# Side-chain changes in a minibinder against acyl-CoA dehydrogenase

Our target was this acyl-CoA dehydrogenase sequence from Enterobacterales: MKKLIIVFLLTIGTAVHAGDYKKSNGILSIFPEPDLAKFSINASHGDGYGVCEIEGKAISIGAEKGLRNQWVYNDQSSTCAVVISEQKNGTMKVITDKCENYCGVTAIGSFDGDYRKQ

Our starting point was a 92-residue minibinder: DENLDGYETFWIKPIRPSNGKIIYILINILDDKITQYTGTLKKEKSSDDKYKYLFEATDSDGNKYYIHAVSSSKISKVGSITKVFAKIIPKQ

In silico complex, binder last:
């Protein structure tokens, strides 16, 4: 008596979607690695002459319920923090705290928002 | 076993600015809000692979706190990040 058993080896993992994500007047580029993600953000309010610009390495902090991934960046020389959260629908939500030194005055606050994959 | 009322997830990153004393960046992320504290380690106790920490910490507005943290992982080297559960108690 012979039973055919097909074994599928399913690797279930949380995959980070590298690449460019956009919102109105903003671009997030993110390149995940095992323990961190390299990122850059360029953003504005769309009608000012100033921009916000930051780049760095955000440390992976895993995912809470409702998220696929989350990373935190903290600038050792300032109090600036950036949190990038990959939501279940694949968008990247960016929130920041005390990052005004990375911005022209007219662009302050433009980092934050939901960035969608291109 | 232990009472965890008021404990929240924190992320702790030790840093050493300009070859100075180690300070700790403590980050709480809750409801799409980031709260940051800069702290110094005041007490550390380990027993049965549990680690307890007491920090004296300051938020970005200058308010001062005690932060009581528990973790299953030792807070390790400068630059590494450690998940802890912590309760924040304002200083008077």
């Amino acid at each position: 008596m012979k039973k055919l058993i097909i074994v599928f080896l399913l690797t279930i993992g949380t995959a980070v979607h590298a690449g460019d994500y956009k919102k109105s007047n903003g671009i997030l580029s993110i390149f995940p690695e095992p323990d961190l993600a390299k990122f850059s953000i360029n953003a504005s309010h769309g009608d000012g002459y100033g921009v916000c610009e930051i780049e760095g390495k955000a440390i992976s902090i895993g995912a809470e319920k409702g998220l696929r991934n989350q990373w935190v960046y903290n600038d050792q020389s300032s109090t600036c923090a950036v949190v990038i959260s990959e939501q279940k629908n694949g968008t990247m939500k960016v929130i920041t705290d005390k990052c005004e030194n990375y911005c022209g005055v007219t662009a302050i606050g433009s980092f934050d928002g939901d960035y969608r994959k291109q | 076993d232990e009472n965890l009322d008021g404990y929240e997830t924190f992320w702790i990153k030790p840093i050493r600015p300009s070859n100075g004393k180690i300070i700790y960046i403590l980050i709480n992320i809750l409801d799409d809000k980031i709260t940051q504290y800069t702290g110094t380690l005041k007490k550390e106790k380990s027993s049965d692979d549990k680690y307890k920490y007491l920090f004296e910490a300051t938020d970005s507005d200058g308010n001062k706190y005690y932060i009581h943290a528990v973790s299953s992982s030792k807070i390790s080297k400068v630059g590494s990040i450690t998940k802890v559960f912590a309760k924040i108690i304002p200083k008077q």

The site lay across several target strands and their neighbouring loops. It offered hydrophobic side chains, Ile59, Ile61, Val72, Ala81, Val83 and Ile95, alongside polar and charged ones, including Asn74, Gln76, Lys93 and Asp97. The binder faced it mainly with its first three strands. Every structure and every effect on binding described here came from computation, not experiment.

## 1. Leucine in place of Ile34

Leucine at position 34 was predicted to reduce affinity sharply compared with the starting design, which remained the running best. On the binder's third strand, isoleucine had nestled among the target's Ala81, Val83, Ile95, Thr96 and Asp97. The mutant could not be placed reliably. Leucine is just as hydrophobic but branches farther from the backbone, so shape probably mattered.

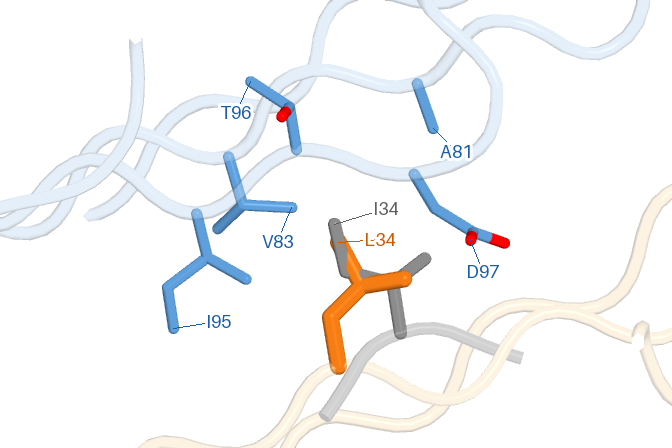
Leucine (orange) in place of Ile34 (gray), with target residues Ala81, Val83, Ile95, Thr96 and Asp97 in blue. In every panel, a dashed line is a polar contact in that particular model; the text counts only contacts that most of the models share.

## 2. Lysine in place of Ile27

With lysine at position 27, the binder was expected to bind far worse, and isoleucine stayed. This second-strand residue had only grazed the target's Val72 and Asn74, yet the mutant had no dependable binding arrangement. Perhaps lysine's charge was costly to bury between the proteins.

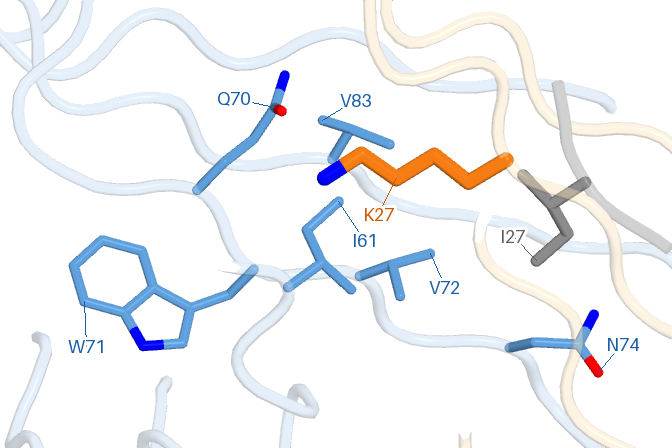
Lysine in place of Ile27, overlaid on the earlier pose, near target Ile61, Val72, Asn74 and Val83.

## 3. Arginine in place of Ile25

Predicted affinity with arginine at position 25 stood above that of the running best, and the change was carried forward. Isoleucine, on the second strand, had scarcely reached the target's Asn74. Arginine lay against that residue and hydrogen-bonded to it, and to the target backbone at Asp75 and Ser78. A long side chain tipped with hydrogen-bond donors apparently suited this polar edge.

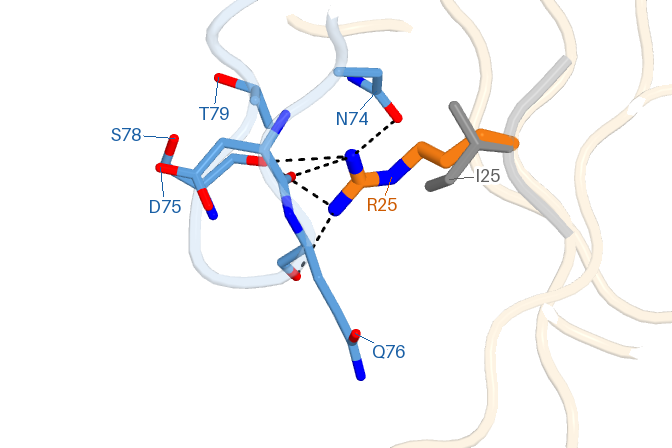
Arginine in place of Ile25, with target Asn74, Asp75, Gln76, Ser78 and Thr79.

## 4. Valine in place of Ile29

In modelled binding, the Val29 mutant underperformed the running best and was set aside. From the second strand, isoleucine had rested on the target's Val83, whereas valine only skimmed Val83 and Ile95. Being one carbon smaller, it probably left the hydrophobic patch underfilled.

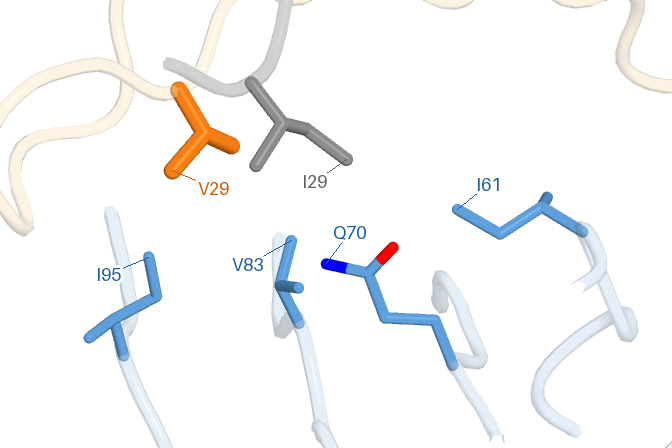
Valine in place of Ile29, with target Ile61, Gln70, Val83 and Ile95.

## 5. Tyrosine in place of Trp11

Putting tyrosine at position 11 was expected to make little difference to binding, so tryptophan stayed. Both rings reached from the first strand to the target's Ile61, and tyrosine added a hydrogen bond to Glu64. That bond may have offset the smaller ring, or been worth little in competition with water.

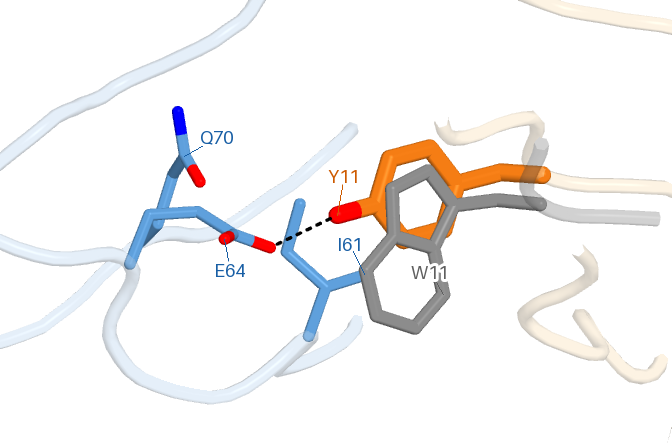
Tyrosine in place of Trp11, with target Ile61, Glu64 and Gln70.

## 6. Methionine in place of Gly79

Our model suggested that methionine at position 79 hardly affected recognition, and it was not kept. The loop glycine had brushed the target's Ile59, while methionine found no lasting partner, so its bulk seemed to go unused. The binder's Arg25 also lost its bond to the target's Asp75 backbone, at no evident cost.

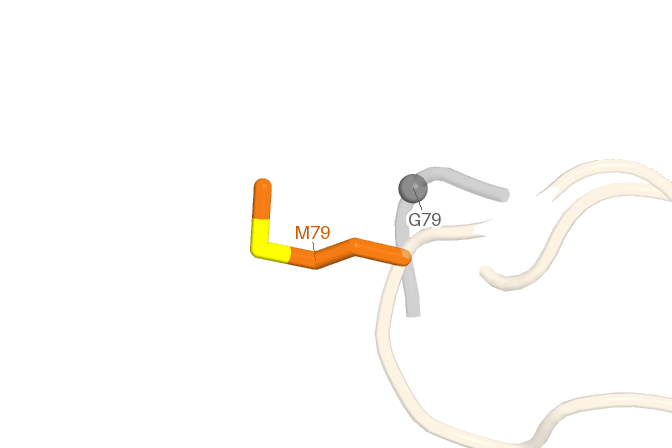
Methionine in place of Gly79, with no target residue close enough to draw.

## 7. Leucine in place of Ile67

Leucine at position 67 was predicted to roughly preserve affinity, leaving the running best unchanged. Neither side chain, on the fifth strand, engaged the target steadily. Elsewhere, the binder's Asp32 gained a salt bridge with target Lys93, while binder Arg25 lost its bonds to the target backbone at Asp75 and Ser78. Those shifts may have cancelled, or simply been minor.

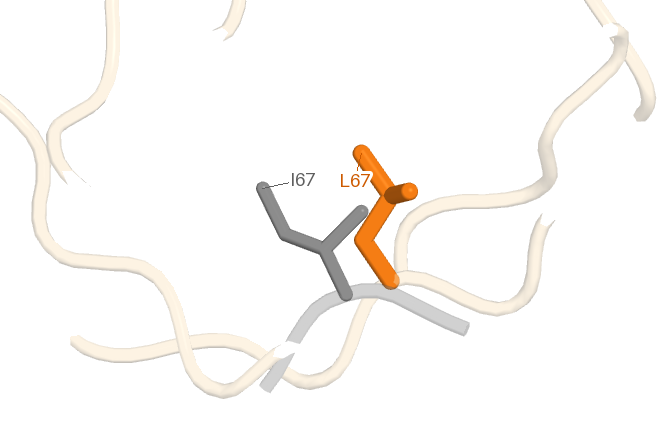
Leucine in place of Ile67, with no target residue within drawing range.

## 8. Arginine in place of Ile34

With arginine at position 34, the binder was expected to bind far worse, and the change was dropped. Isoleucine's fit against the target's Ala81, Val83 and Ile95 gave way to an uncertain complex. Although target Asp97 offered an opposite charge nearby, a long, charged side chain probably could not settle on this largely nonpolar patch.

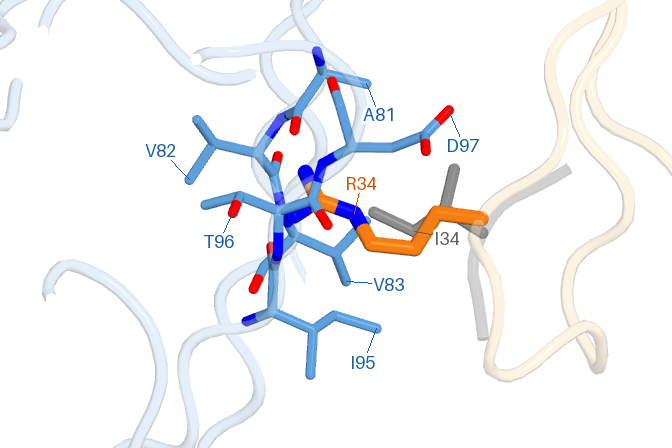
Arginine in place of Ile34, overlaid on the earlier pose, near target Ala81, Val83, Ile95 and Asp97.

## 9. Phenylalanine in place of Ile15

Computed affinity with phenylalanine at position 15 rose above that of the running best, so this change joined Arg25. On the first strand, isoleucine had met the target's Gln76, and the ring extended that contact to Asp75. Its broader face plausibly covered the loop better, even though the binder's Arg25 lost its bond to the Asp75 backbone.

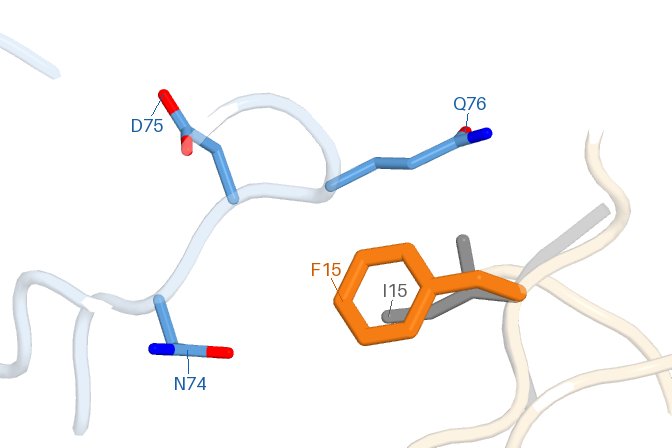
Phenylalanine in place of Ile15, with target Asn74, Asp75 and Gln76.

## 10. Arginine in place of Asp32

The Arg32 mutant fell short of the running best in predicted binding, and aspartate stayed. In this binder loop, the negative aspartate had leaned against the target's Lys93. Arginine brought a positive charge close to that positive lysine, making repulsion the likely explanation.

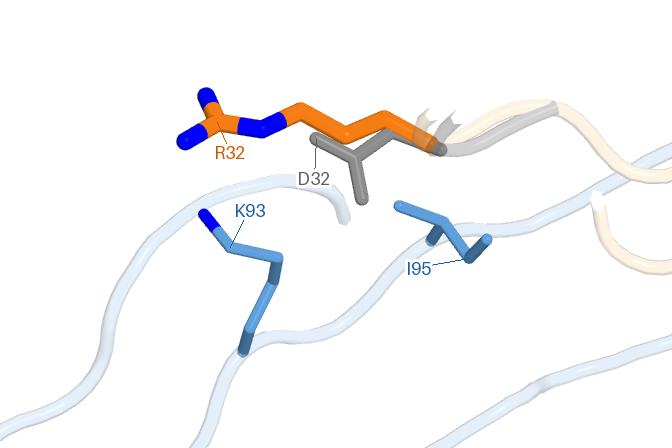
Arginine in place of Asp32, with target Lys93 and Ile95.

## 11. Histidine in place of Gln36

Introducing histidine at position 36 was expected to make binding much weaker, and it was not retained. From the third strand, glutamine had hydrogen-bonded to the target's Asn74, Asp97 and Thr79 backbone while resting against Ala81. The mutant yielded no trustworthy placement. Histidine can also donate and accept hydrogen bonds, but its rigid ring presumably could not match the amide's geometry.

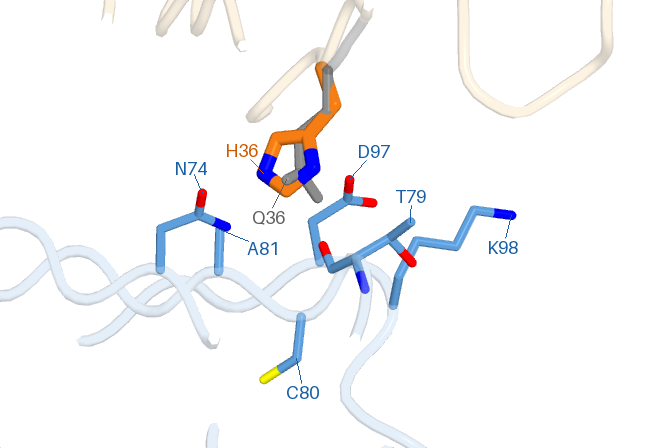
Histidine in place of Gln36, near target Asn74, Thr79, Ala81 and Asp97.

## 12. Arginine in place of Gln36

Our model suggested that arginine at the same position greatly hindered recognition, so glutamine stayed. Where glutamine had made a defined hydrogen-bond network, the binding arrangement was again unresolved. Arginine is longer, and its side chain donates hydrogen bonds without accepting them. Any attraction to the target's Asp97 apparently could not make up for those differences.

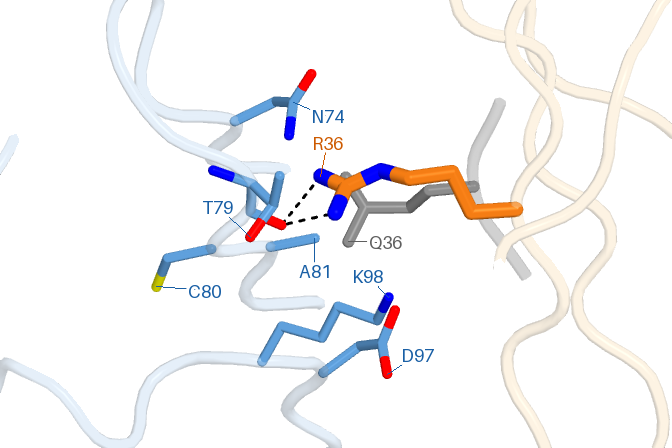
Arginine in place of Gln36, near target Asn74, Thr79, Asp97 and Lys98.

## 13. Proline in place of Ile34

Proline at position 34 was predicted to cut affinity steeply relative to the running best, and was discarded. No reliable complex replaced the one in which isoleucine spanned the target's Ala81, Val83 and Ile95 through Asp97. Proline has less reach and lacks a backbone amide hydrogen, so it may have both lost packing and distorted the strand.

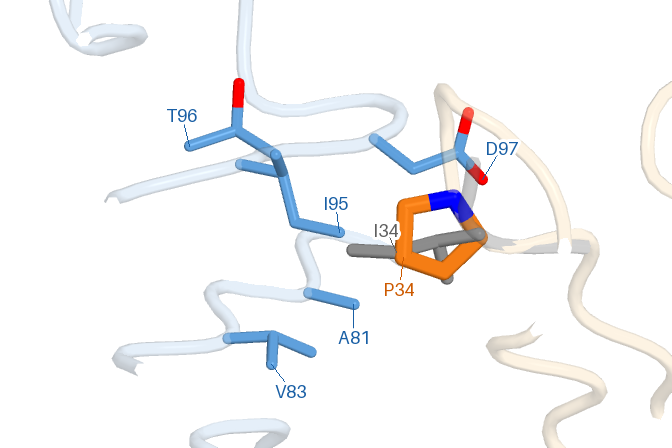
Proline in place of Ile34, overlaid on the earlier pose, with target Ala81, Val83, Ile95, Thr96 and Asp97.

## 14. Isoleucine in place of Lys13

With isoleucine at position 13, the binder was expected to bind better, and this became the running best. Lysine, on the first strand, had hydrogen-bonded to the target's Asn74 backbone, while isoleucine made only glancing contact with Val72 and Asn74. The contacts alone did not explain the gain. Isoleucine may have steadied the strand or avoided the cost of partly burying a charge.

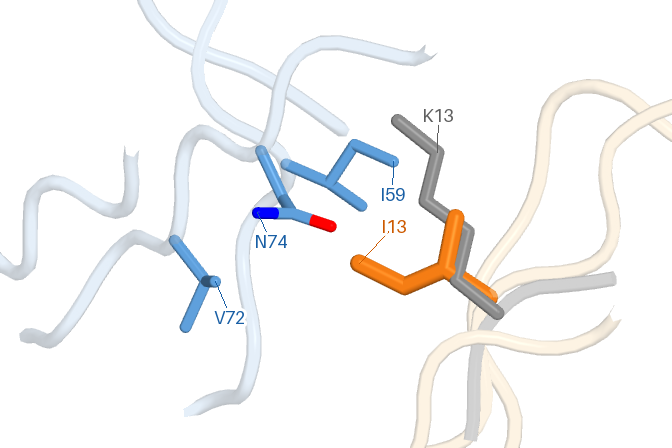
Isoleucine in place of Lys13, with target Ile59, Val72 and Asn74.

## 15. Methionine in place of Trp11

Predicted affinity with methionine at position 11 stood far below that of the running best, so tryptophan remained. Methionine still met the target's Ile61, but the binder's Ile81 lost its contact there, and binder Lys83 gained a hydrogen bond to the Ile61 backbone. Since tyrosine had been tolerated, a flat aromatic ring may have been what supported the local packing.

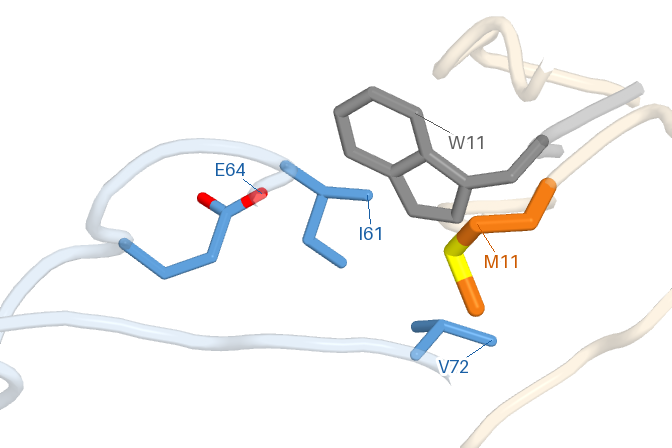
Methionine in place of Trp11, with target Ile61, Glu64 and Val72.

## 16. Leucine in place of Pro17

The Leu17 mutant roughly matched the running best in modelled binding and was not adopted. Proline and leucine each made only faint contact with the target's Gln76. This loop position seemed too peripheral for a larger hydrophobic side chain to help.

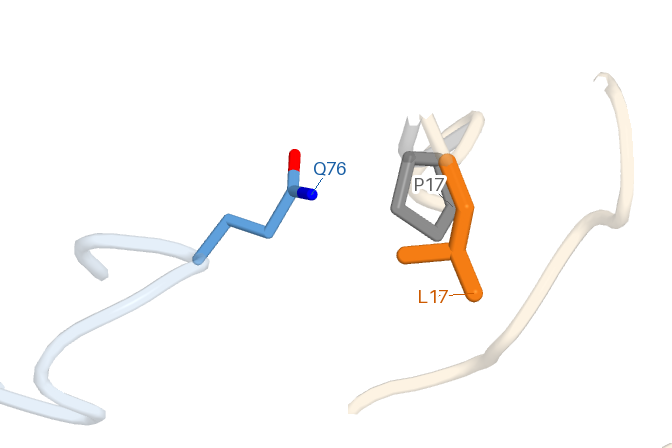
Leucine in place of Pro17, with target Gln76.

## 17. Isoleucine in place of Lys33

Placing isoleucine at position 33 was expected to leave binding about the same, and lysine stayed. Either side chain only brushed the target's Ile95. Although next to the binder's Ile34, this residue probably pointed away from the patch, because neighbours along a strand face opposite ways.

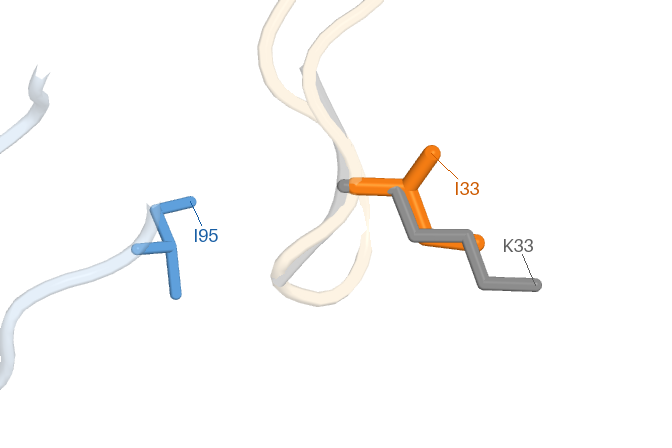
Isoleucine in place of Lys33, with target Ile95.

## What this target wants from a binder

The best design overall carried isoleucine in place of Lys13, phenylalanine in place of Ile15 and arginine in place of Ile25. Its complex was modelled with confidence, and it was predicted to bind far better than the start.

Its sequence was: DENLDGYETFWIIPFRPSNGKIIYRLINILDDKITQYTGTLKKEKSSDDKYKYLFEATDSDGNKYYIHAVSSSKISKVGSITKVFAKIIPKQ

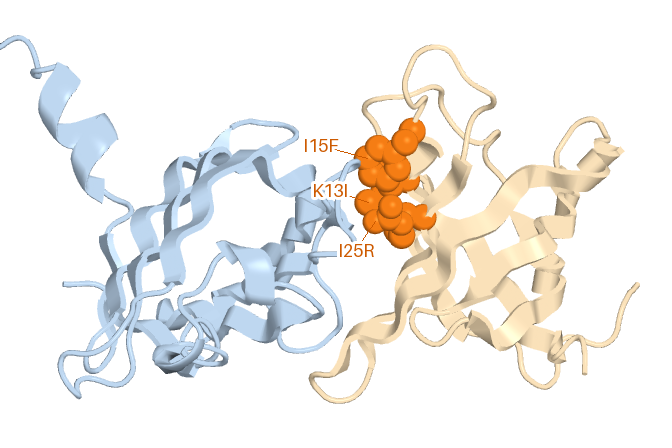
The final complex, with the target pale blue, the binder pale orange and the side chains that differ from the start as orange spheres.

At the centre, the predictions favored isoleucine at binder position 34, against the target's Ala81, Val83 and Ile95, and glutamine at 36, bonding to target Asn74, Asp97 and the Thr79 backbone. Around these, they favored isoleucines at binder positions 13, 27 and 29, and an aromatic ring at 11 over target Ile61, which the binder's Ile81 also contacted. At the rim, they preferred phenylalanine at 15 beside target Gln76, arginine at 25 bonding to target Asn74, and aspartate at 32, which formed a salt bridge with target Lys93 in the final complex.

They argued against leucine, arginine or proline at binder position 34, histidine or arginine at 36, valine at 29, methionine at 11, and positive charge at 13, 27 or 32. The changes tried at 17, 33, 67 and 79, which had little or no target contact, made almost no predicted difference.